Minibinder design against an archaeal MCM winged-helix domain-containing protein

The target was an MCM winged-helix domain-containing protein from Archaea.

Target sequence: MDEADFEELMRIQRMMARRVASESETDSKIKLMDIINELVTDKNKKVHKEAVLLEAQAQGMSEAEVDRVIRSLKDDHMIIEPEEGFIRRA

Starting binder sequence: STEERKEELIEILEGYKEEFENAGATSLAEYAEDILRILKNDDPSDREIRKYERSAETLARLFIIEYLQ

This is the structural model for those sequences.
């Protein structure tokens, strides 16, 4: 295998790794939104952030991952934190 | 009726799944398919159908953000 062949393989590997990471992020967003949707009721649109965290951890997400995904969903305008410790859909 | 809502949701999700697959949105397409299997095979309650309607809205919004932008 010459140097050009090795560099092409490394480029393909990096591209595939980026794609896998992007799909994992989307999957985590779907999971977290489903958790929020389950916890919201007609009378109470705000959910405790701790309740979201506990359920997400039960589904295999770390606290660091949950925090990151919450931030990303806020950046996407899919959720807001109307007050400390609470989440609601936007 | 509950059955009418379920059939409408099935049609919506089948359309979403096709569109997601065409765009290469693998995670979204797989999630839509998972919901479709439940709707078609498991006789979900009215509450579960309403939950899946919210899930479908989530998928559509993520699709717009991540694949149409």
């Amino acid at each position: 295998m010459d140097e050009a062949d090795f560099e092409e393989l490394m480029r393909i590997q990096r591209m595939m790794a980026r794609r896998v990471a992007s799909e994992s992020e989307t999957d985590s967003k779907i999971k977290l939104m489903d958790i929020i949707n389950e916890l919201v009721t007609d009378k109470n649109k705000k959910v405790h952030k701790e309740a979201v965290l506990l359920e997400a951890q039960a589904q295999g997400m770390s606290e660091a991952e949950v925090d990151r995904v919450i931030r990303s969903l806020k950046d996407d305008h899919m959720i807001i934190e109307p007050e400390e410790g609470f989440i609601r859909r936007a | 009726s509950t059955e009418e809502r379920k059939e409408e949701l099935i049609e919506i999700l089948e359309g979403y799944k096709e569109e997601f697959e065409n765009a290469g949105a693998t995670s979204l397409a797989e999630y839509a398919e998972d919901i479709l299997r439940i709707l078609k095979n498991d006789d979900p309650s009215d509450r579960e159908i309403r939950k899946y309607e919210r899930s479908a809205e989530t998928l559509a919004r993520l699709f717009i953000i991540e694949y149409l932008q």

All structures and outcomes below were predicted by a structural model and, however plausible, were not verified by measurement.

Step 1. With p.Thr58Tyr in helix 3, the binder was predicted to bind more weakly than the starting design, which remained the running best. Binder Thr58 had rested against target Met33 and hydrogen-bonded to target Asn37. With tyrosine there, the model could not place the binder reliably, perhaps because the ring needed more room than the site offered.

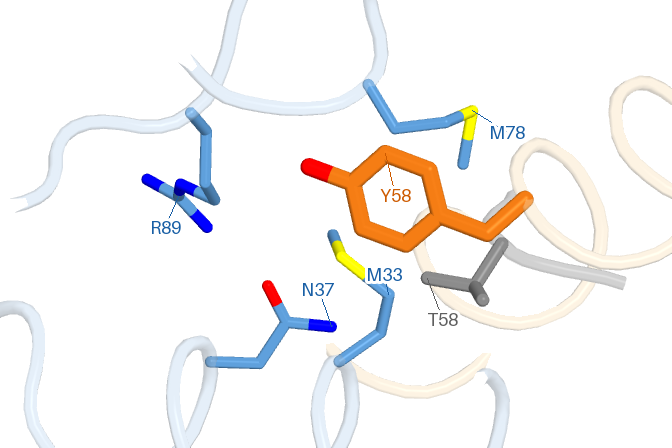
The p.Thr58Tyr site, with the old side chain in gray, the new one in orange, and target Met33, Asn37, Met78 and Arg89 in blue. Each close-up shows one of several predicted models, with close polar atoms joined by dashes; the description keeps to bonds found in a majority of the models.

Step 2. The pair p.Thr26Ile (helix 2) and p.Glu66Asp (helix 3) came out ahead in the prediction and was carried forward. Binder Ile26 made a backbone hydrogen bond to target Glu23, which the threonine had only grazed. The shorter Asp66 kept the hydrogen bond to target Thr26 and the salt bridge to target Lys29, but no longer packed against the former. Elsewhere, binder Lys51 settled against target Glu38, and binder Ser55 lost its hydrogen bond to target Asp34. Neither mutation could be credited alone.

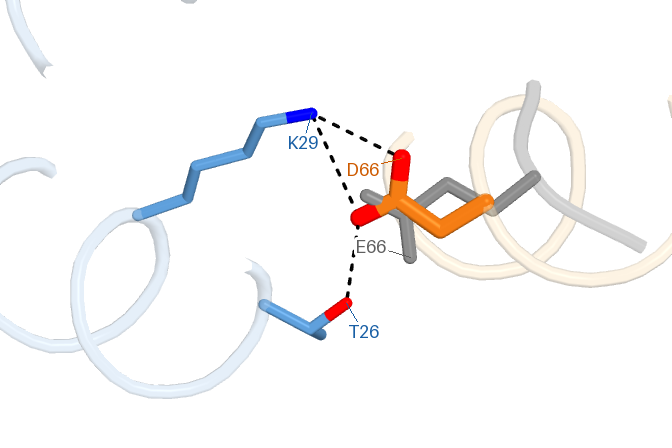
The p.Glu66Asp site, with target Thr26 and Lys29.

Step 3. The modelled interface deteriorated with p.Leu62Met in helix 3, and leucine was retained. Both side chains lay against target Lys29 and Ile30, but methionine touched target Met33 in place of Met78. Hydrogen bonds from binder Ile26 to target Glu23 and from binder Asp66 to target Thr26 also disappeared. Branched leucine probably fitted this largely nonpolar patch better than a longer, flexible chain.

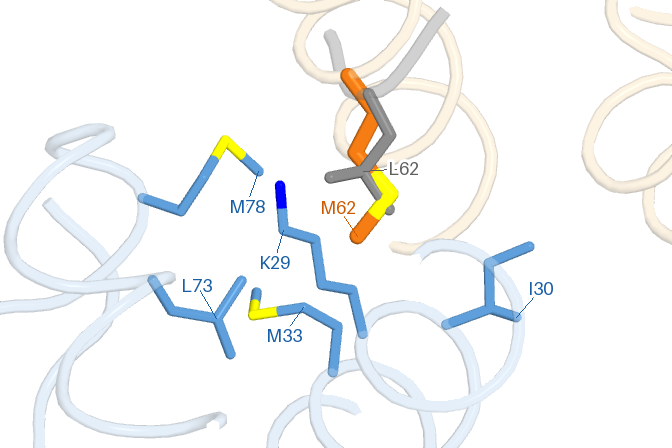
The p.Leu62Met site, with target Lys29, Ile30, Met33 and Met78.

Step 4. Combining p.Tyr31Met (helix 2) with p.Arg54His (helix 3) made the design much less likely to bind, by the model, and both were dropped. Binder Tyr31 had covered target Ile30, while binder Arg54 had lain along target Asn37 and Arg89 and hydrogen-bonded to the Asn37 backbone. The variant docked differently, with its Met31 against target Thr26, Lys29 and Met78 and its His54 hydrogen-bonded to target Asp34. Either mutation, or both, could have caused the shift.

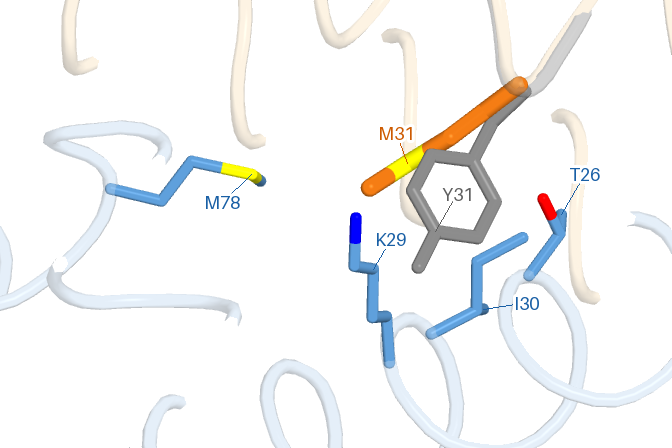
The p.Tyr31Met site, with the old binder laid onto the new pose beside target Thr26, Lys29, Ile30 and Met78.

Step 5. The mutation p.Lys51Arg in helix 3 left the prediction essentially unchanged, so the running best kept lysine. Arginine preserved the packing and salt bridge with target Glu38 and also paired with target Asp34. Either positive side chain seemed to suit this acidic stretch of helix, and the added bridge brought no evident benefit.

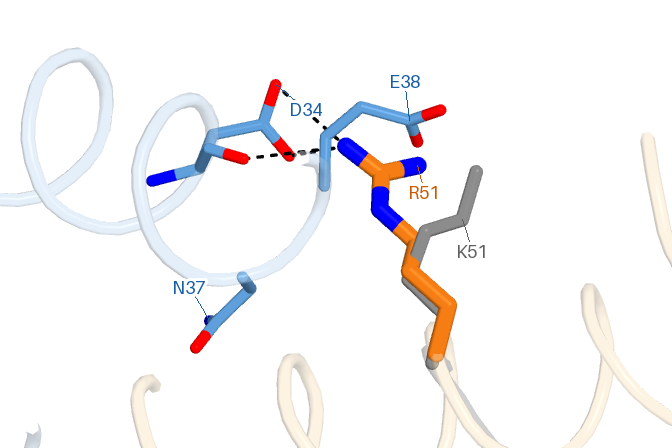
The p.Lys51Arg site, with target Asp34, Asn37 and Glu38.

Step 6. At the same position, p.Lys51Gly came out far behind in the prediction and was discarded. Lacking a side chain, glycine gave up both the packing and the salt bridge with target Glu38 and found no lasting contact of its own. Its flexibility may also have destabilized helix 3.

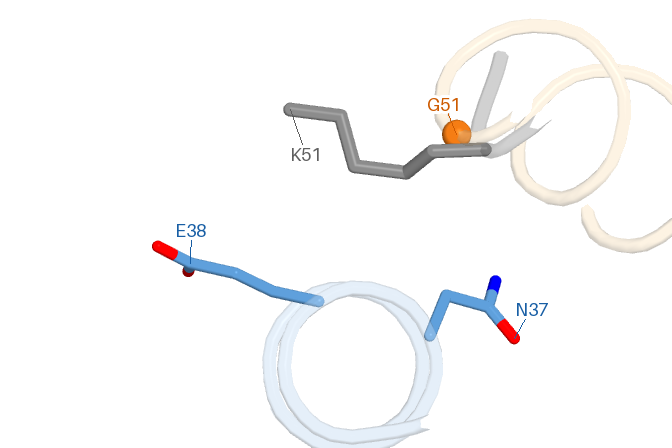
The p.Lys51Gly site, with target Asn37 and Glu38.

Step 7. The p.Leu62Tyr variant was predicted to bind much more weakly and was set aside. Tyrosine kept contact with target Lys29 and Met78, reached target Leu73 and hydrogen-bonded to target Asp76, but left target Ile30. Binder Ser55 regained its hydrogen bond to target Asp34, while binder Ile26 and Ser27 lost theirs to target Glu23. The bulky ring may have made its new contacts at the cost of unseating helix 2.

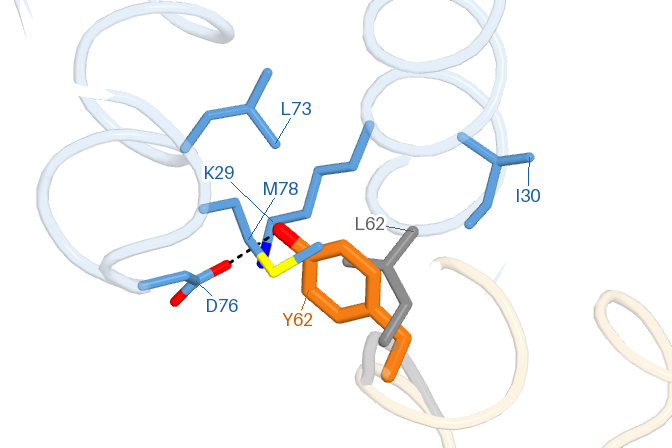
The p.Leu62Tyr site, with target Lys29, Ile30, Leu73, Asp76 and Met78.

Step 8. With p.Ser27Asn (helix 2) and p.Arg47Tyr (helix 3) together, the modelled interface deteriorated sharply, and neither was kept. Binder Ser27 had hydrogen-bonded to target Glu23 through both backbone and side chain, whereas asparagine bonded to target Asp27. Binder Ile26 and Tyr67 also let go of target Glu23. Binder Tyr47 only brushed target Glu38 and Val40, though the arginine had scarcely reached Glu38 in the running best, and binder Lys51 stopped packing there. The losses around target Glu23 offered a plausible cause, but this step could not separate the mutations.

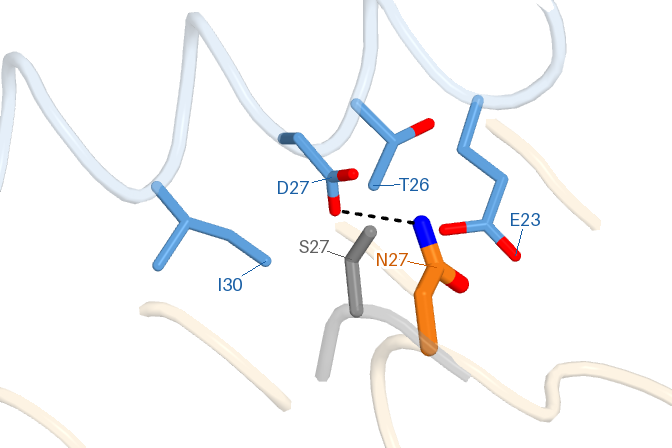
The p.Ser27Asn site, with target Glu23, Thr26, Asp27 and Ile30.

Step 9. Introducing p.Thr58Ser made the design more likely to bind, by the model, and it became the running best. Serine, like threonine, touched target Met33 and hydrogen-bonded to target Asn37, so the contacts did not explain the gain. Shedding a methyl group while keeping the hydroxyl may have eased a tight fit.

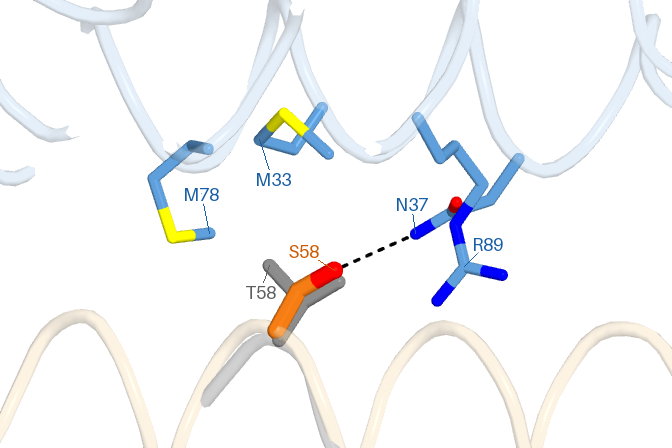
The p.Thr58Ser site, with target Met33, Asn37, Met78 and Arg89.

Step 10. Next, p.Ser58Val came out behind in the prediction, and serine stayed. Valine lay against target Met33 and Met78 but had no hydroxyl to offer target Asn37. One helical turn away, binder Arg54 lost its hydrogen bonds to the backbone of target Asn37 and Val40, along with its packing against Val40. The added nonpolar contact apparently could not make up for these losses.

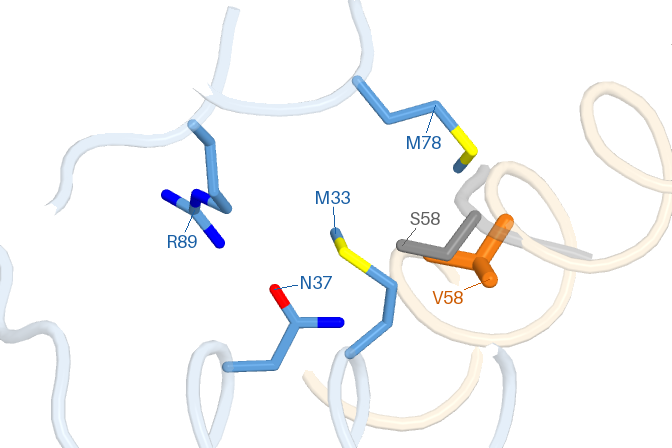
The p.Ser58Val site, with target Met33, Asn37 and Met78.

Step 11. The binder carrying p.Ser27Gln was predicted to bind more weakly and was not taken further. Glutamine leaned against target Glu23 without making serine's hydrogen bonds. Binder Ile26 and Tyr67 lost their bonds to that glutamate too, as did binder Asp66 to target Thr26. As with asparagine in step 8, a larger amide seemed unable to reproduce the close polar fit of serine.

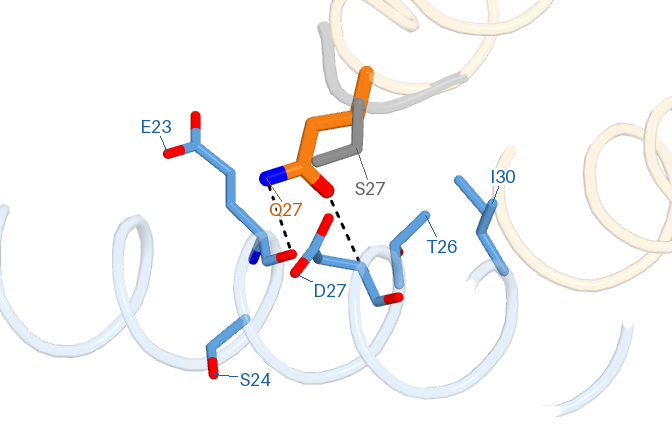
The p.Ser27Gln site, with target Glu23, Thr26 and Asp27.

Step 12. Together, p.Tyr31His and p.Ser58Leu left the design far less likely to bind, by the model, so the running best stood. No dependable arrangement emerged to show what replaced the contacts of binder Tyr31 with target Ile30, or of binder Ser58 with target Met33 and Asn37. Crowding by leucine would have fitted the earlier results at position 58, but histidine could also have contributed.

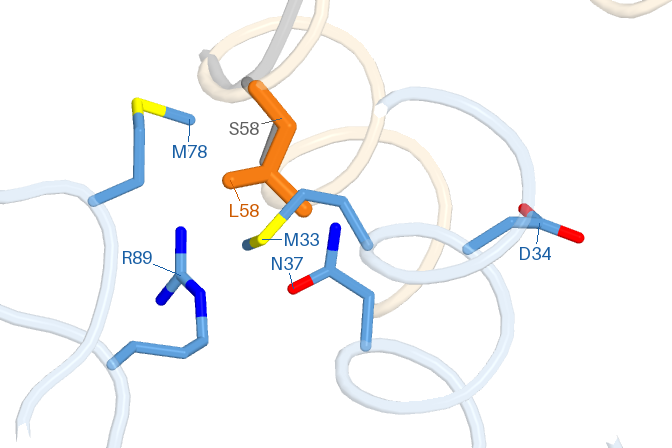
The p.Ser58Leu site, with the variant laid onto the earlier design's pose beside target Met33, Asn37 and Met78.

Step 13. After p.Ser58Lys, the modelled interface deteriorated severely, and the mutation was rejected. The binder's position on the target became uncertain, so no new contacts could be assigned. A long, charged chain probably could not fit where serine had sat against target Met33 and Asn37, in line with every larger residue tried there faring worse than serine.

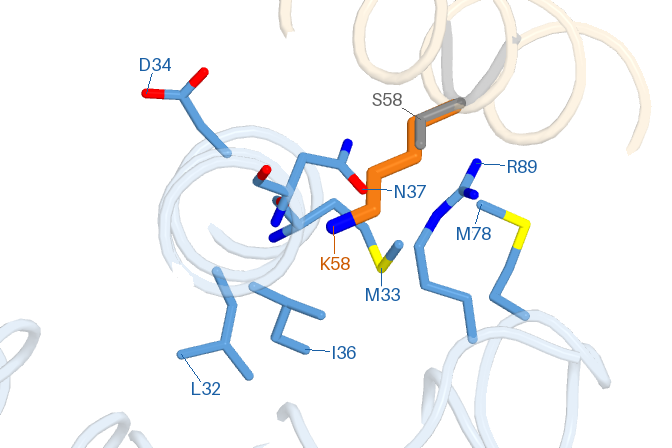
The p.Ser58Lys site, with the variant laid onto the earlier design's pose beside target Met33, Ile36, Asn37, Met78 and Arg89.

Step 14. The p.Ile26Val variant came out about level in the prediction, and isoleucine was retained. Valine only skimmed target Glu23, without the backbone hydrogen bond made by binder Ile26. That bond therefore seemed to matter little by itself, and its loss was unlikely to be the whole explanation for earlier setbacks.

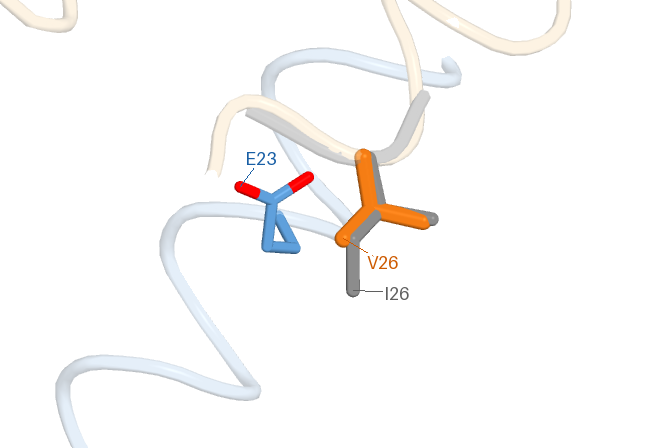
The p.Ile26Val site, with target Glu23.

Step 15. Weaker binding was predicted for p.Arg61Ile in helix 3, which was not adopted. Isoleucine kept the contact with target Met78 but could not replace arginine's hydrogen bonds to the backbone of target His77 and Ala90. The bond from binder Ile26 to target Glu23 also went. These target loop residues appeared to call for a long hydrogen-bond donor as well as packing.

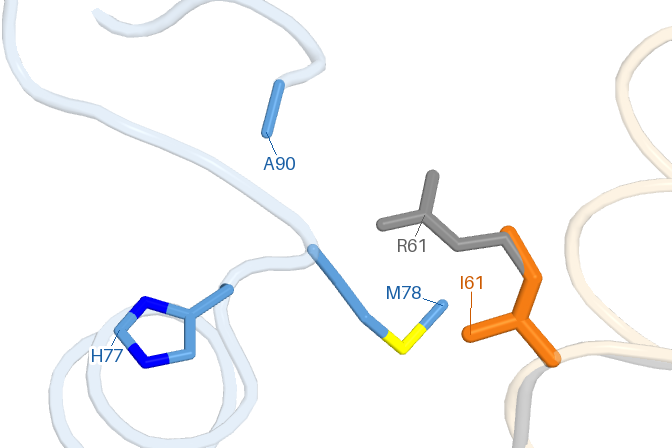
The p.Arg61Ile site, with target His77, Met78 and Ala90.

Step 16. In helix 3, p.Glu57Leu put the design far behind in the prediction, and glutamate stayed. Binder Glu57 had formed a salt bridge with target Arg89, and with leucine the model found no convincing way to dock the binder. The negative charge may have been especially useful because binder Arg54 lay against that same positively charged target residue.

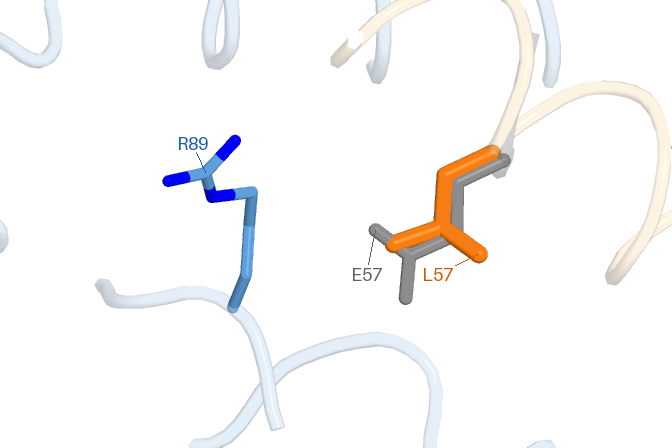
The p.Glu57Leu site, with target Arg89.

Step 17. By the model, p.Leu28Phe in helix 2 made binding less likely, so leucine was kept. Both residues lay against target Thr26 and Ile30, but the surrounding hydrogen bonds changed. Binder Ser27, Arg54 and Ser55 gained bonds to target Asp27, Asn37 and Asp34, respectively, while binder Ile26 and Ser27 lost theirs to target Glu23. The larger ring may have nudged helix 2 into a less favorable position.

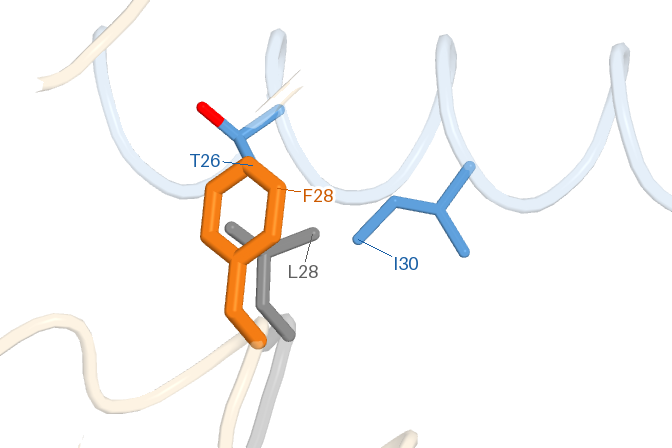
The p.Leu28Phe site, with target Thr26 and Ile30.

Step 18. With p.Arg47Tyr alone, the modelled interface deteriorated, and arginine was retained. In this running best, binder Arg47 formed a salt bridge with target Glu38. Tyrosine exchanged it for a hydrogen bond to that residue's backbone, apparently a poor substitute for charge pairing. The larger drop in step 8 suggested that p.Ser27Asn had also done harm, although the running best had changed since then.

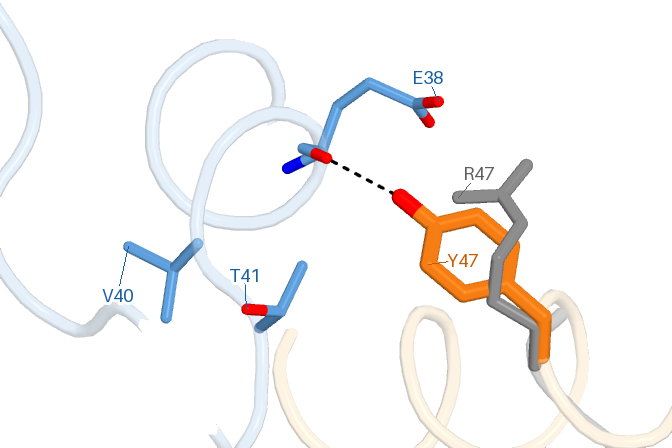
The p.Arg47Tyr site, with target Glu38, Val40 and Thr41.

Step 19. The p.Tyr31Arg variant was predicted to bind more tightly and became the running best. Arginine maintained the packing against target Ile30 and added a salt bridge to target Asp34, although binder Tyr67 no longer packed against target Glu23. It probably suited this boundary between nonpolar and acidic surface because it combined a hydrocarbon stem with a positive tip.

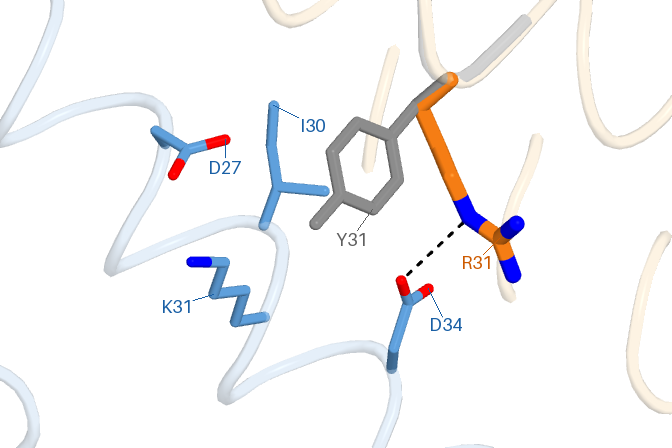
The p.Tyr31Arg site, with target Asp27, Ile30, Lys31 and Asp34.

The overall best design was that of step 19, carrying p.Thr26Ile, p.Tyr31Arg, p.Thr58Ser and p.Glu66Asp. It came out far ahead of the starting design in the prediction, with a confidently modelled interface.

Final binder sequence: STEERKEELIEILEGYKEEFENAGAISLAERAEDILRILKNDDPSDREIRKYERSAESLARLFIIDYLQ

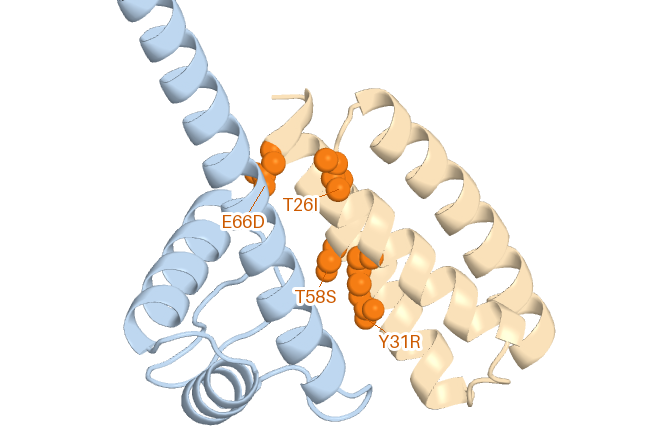
The whole final complex, with the target in pale blue, the binder in pale orange and the side chains that differ from the start as orange spheres.

Against this target, the predictions favored a nonpolar center of moderate bulk, with binder Leu28, Leu59, Leu62 and Ile65 covering the surface around target Ile30 and Met78. Beside it they favored small hydroxyl side chains: serine at binder position 27 for target Glu23, and at position 58 for target Asn37. Binder position 26 accepted isoleucine or valine. Binder Asp66 paired with target Lys29, though its introduction was never tested alone.

Around that center, the predictions favored complementary charges and hydrogen-bond donors. On the binder, these were Arg31 for target Asp34, Arg47 and either lysine or arginine at position 51 for target Glu38, and Glu57 for target Arg89. Binder Arg61 and Arg54 reached the target backbone, although Arg54 was changed only as part of a pair. The model disfavored enlarging either serine, placing aromatic rings at binder positions 28 or 62, substituting methionine at 62, and replacing the charged side chains at 47, 51, 57 or 61 with neutral ones.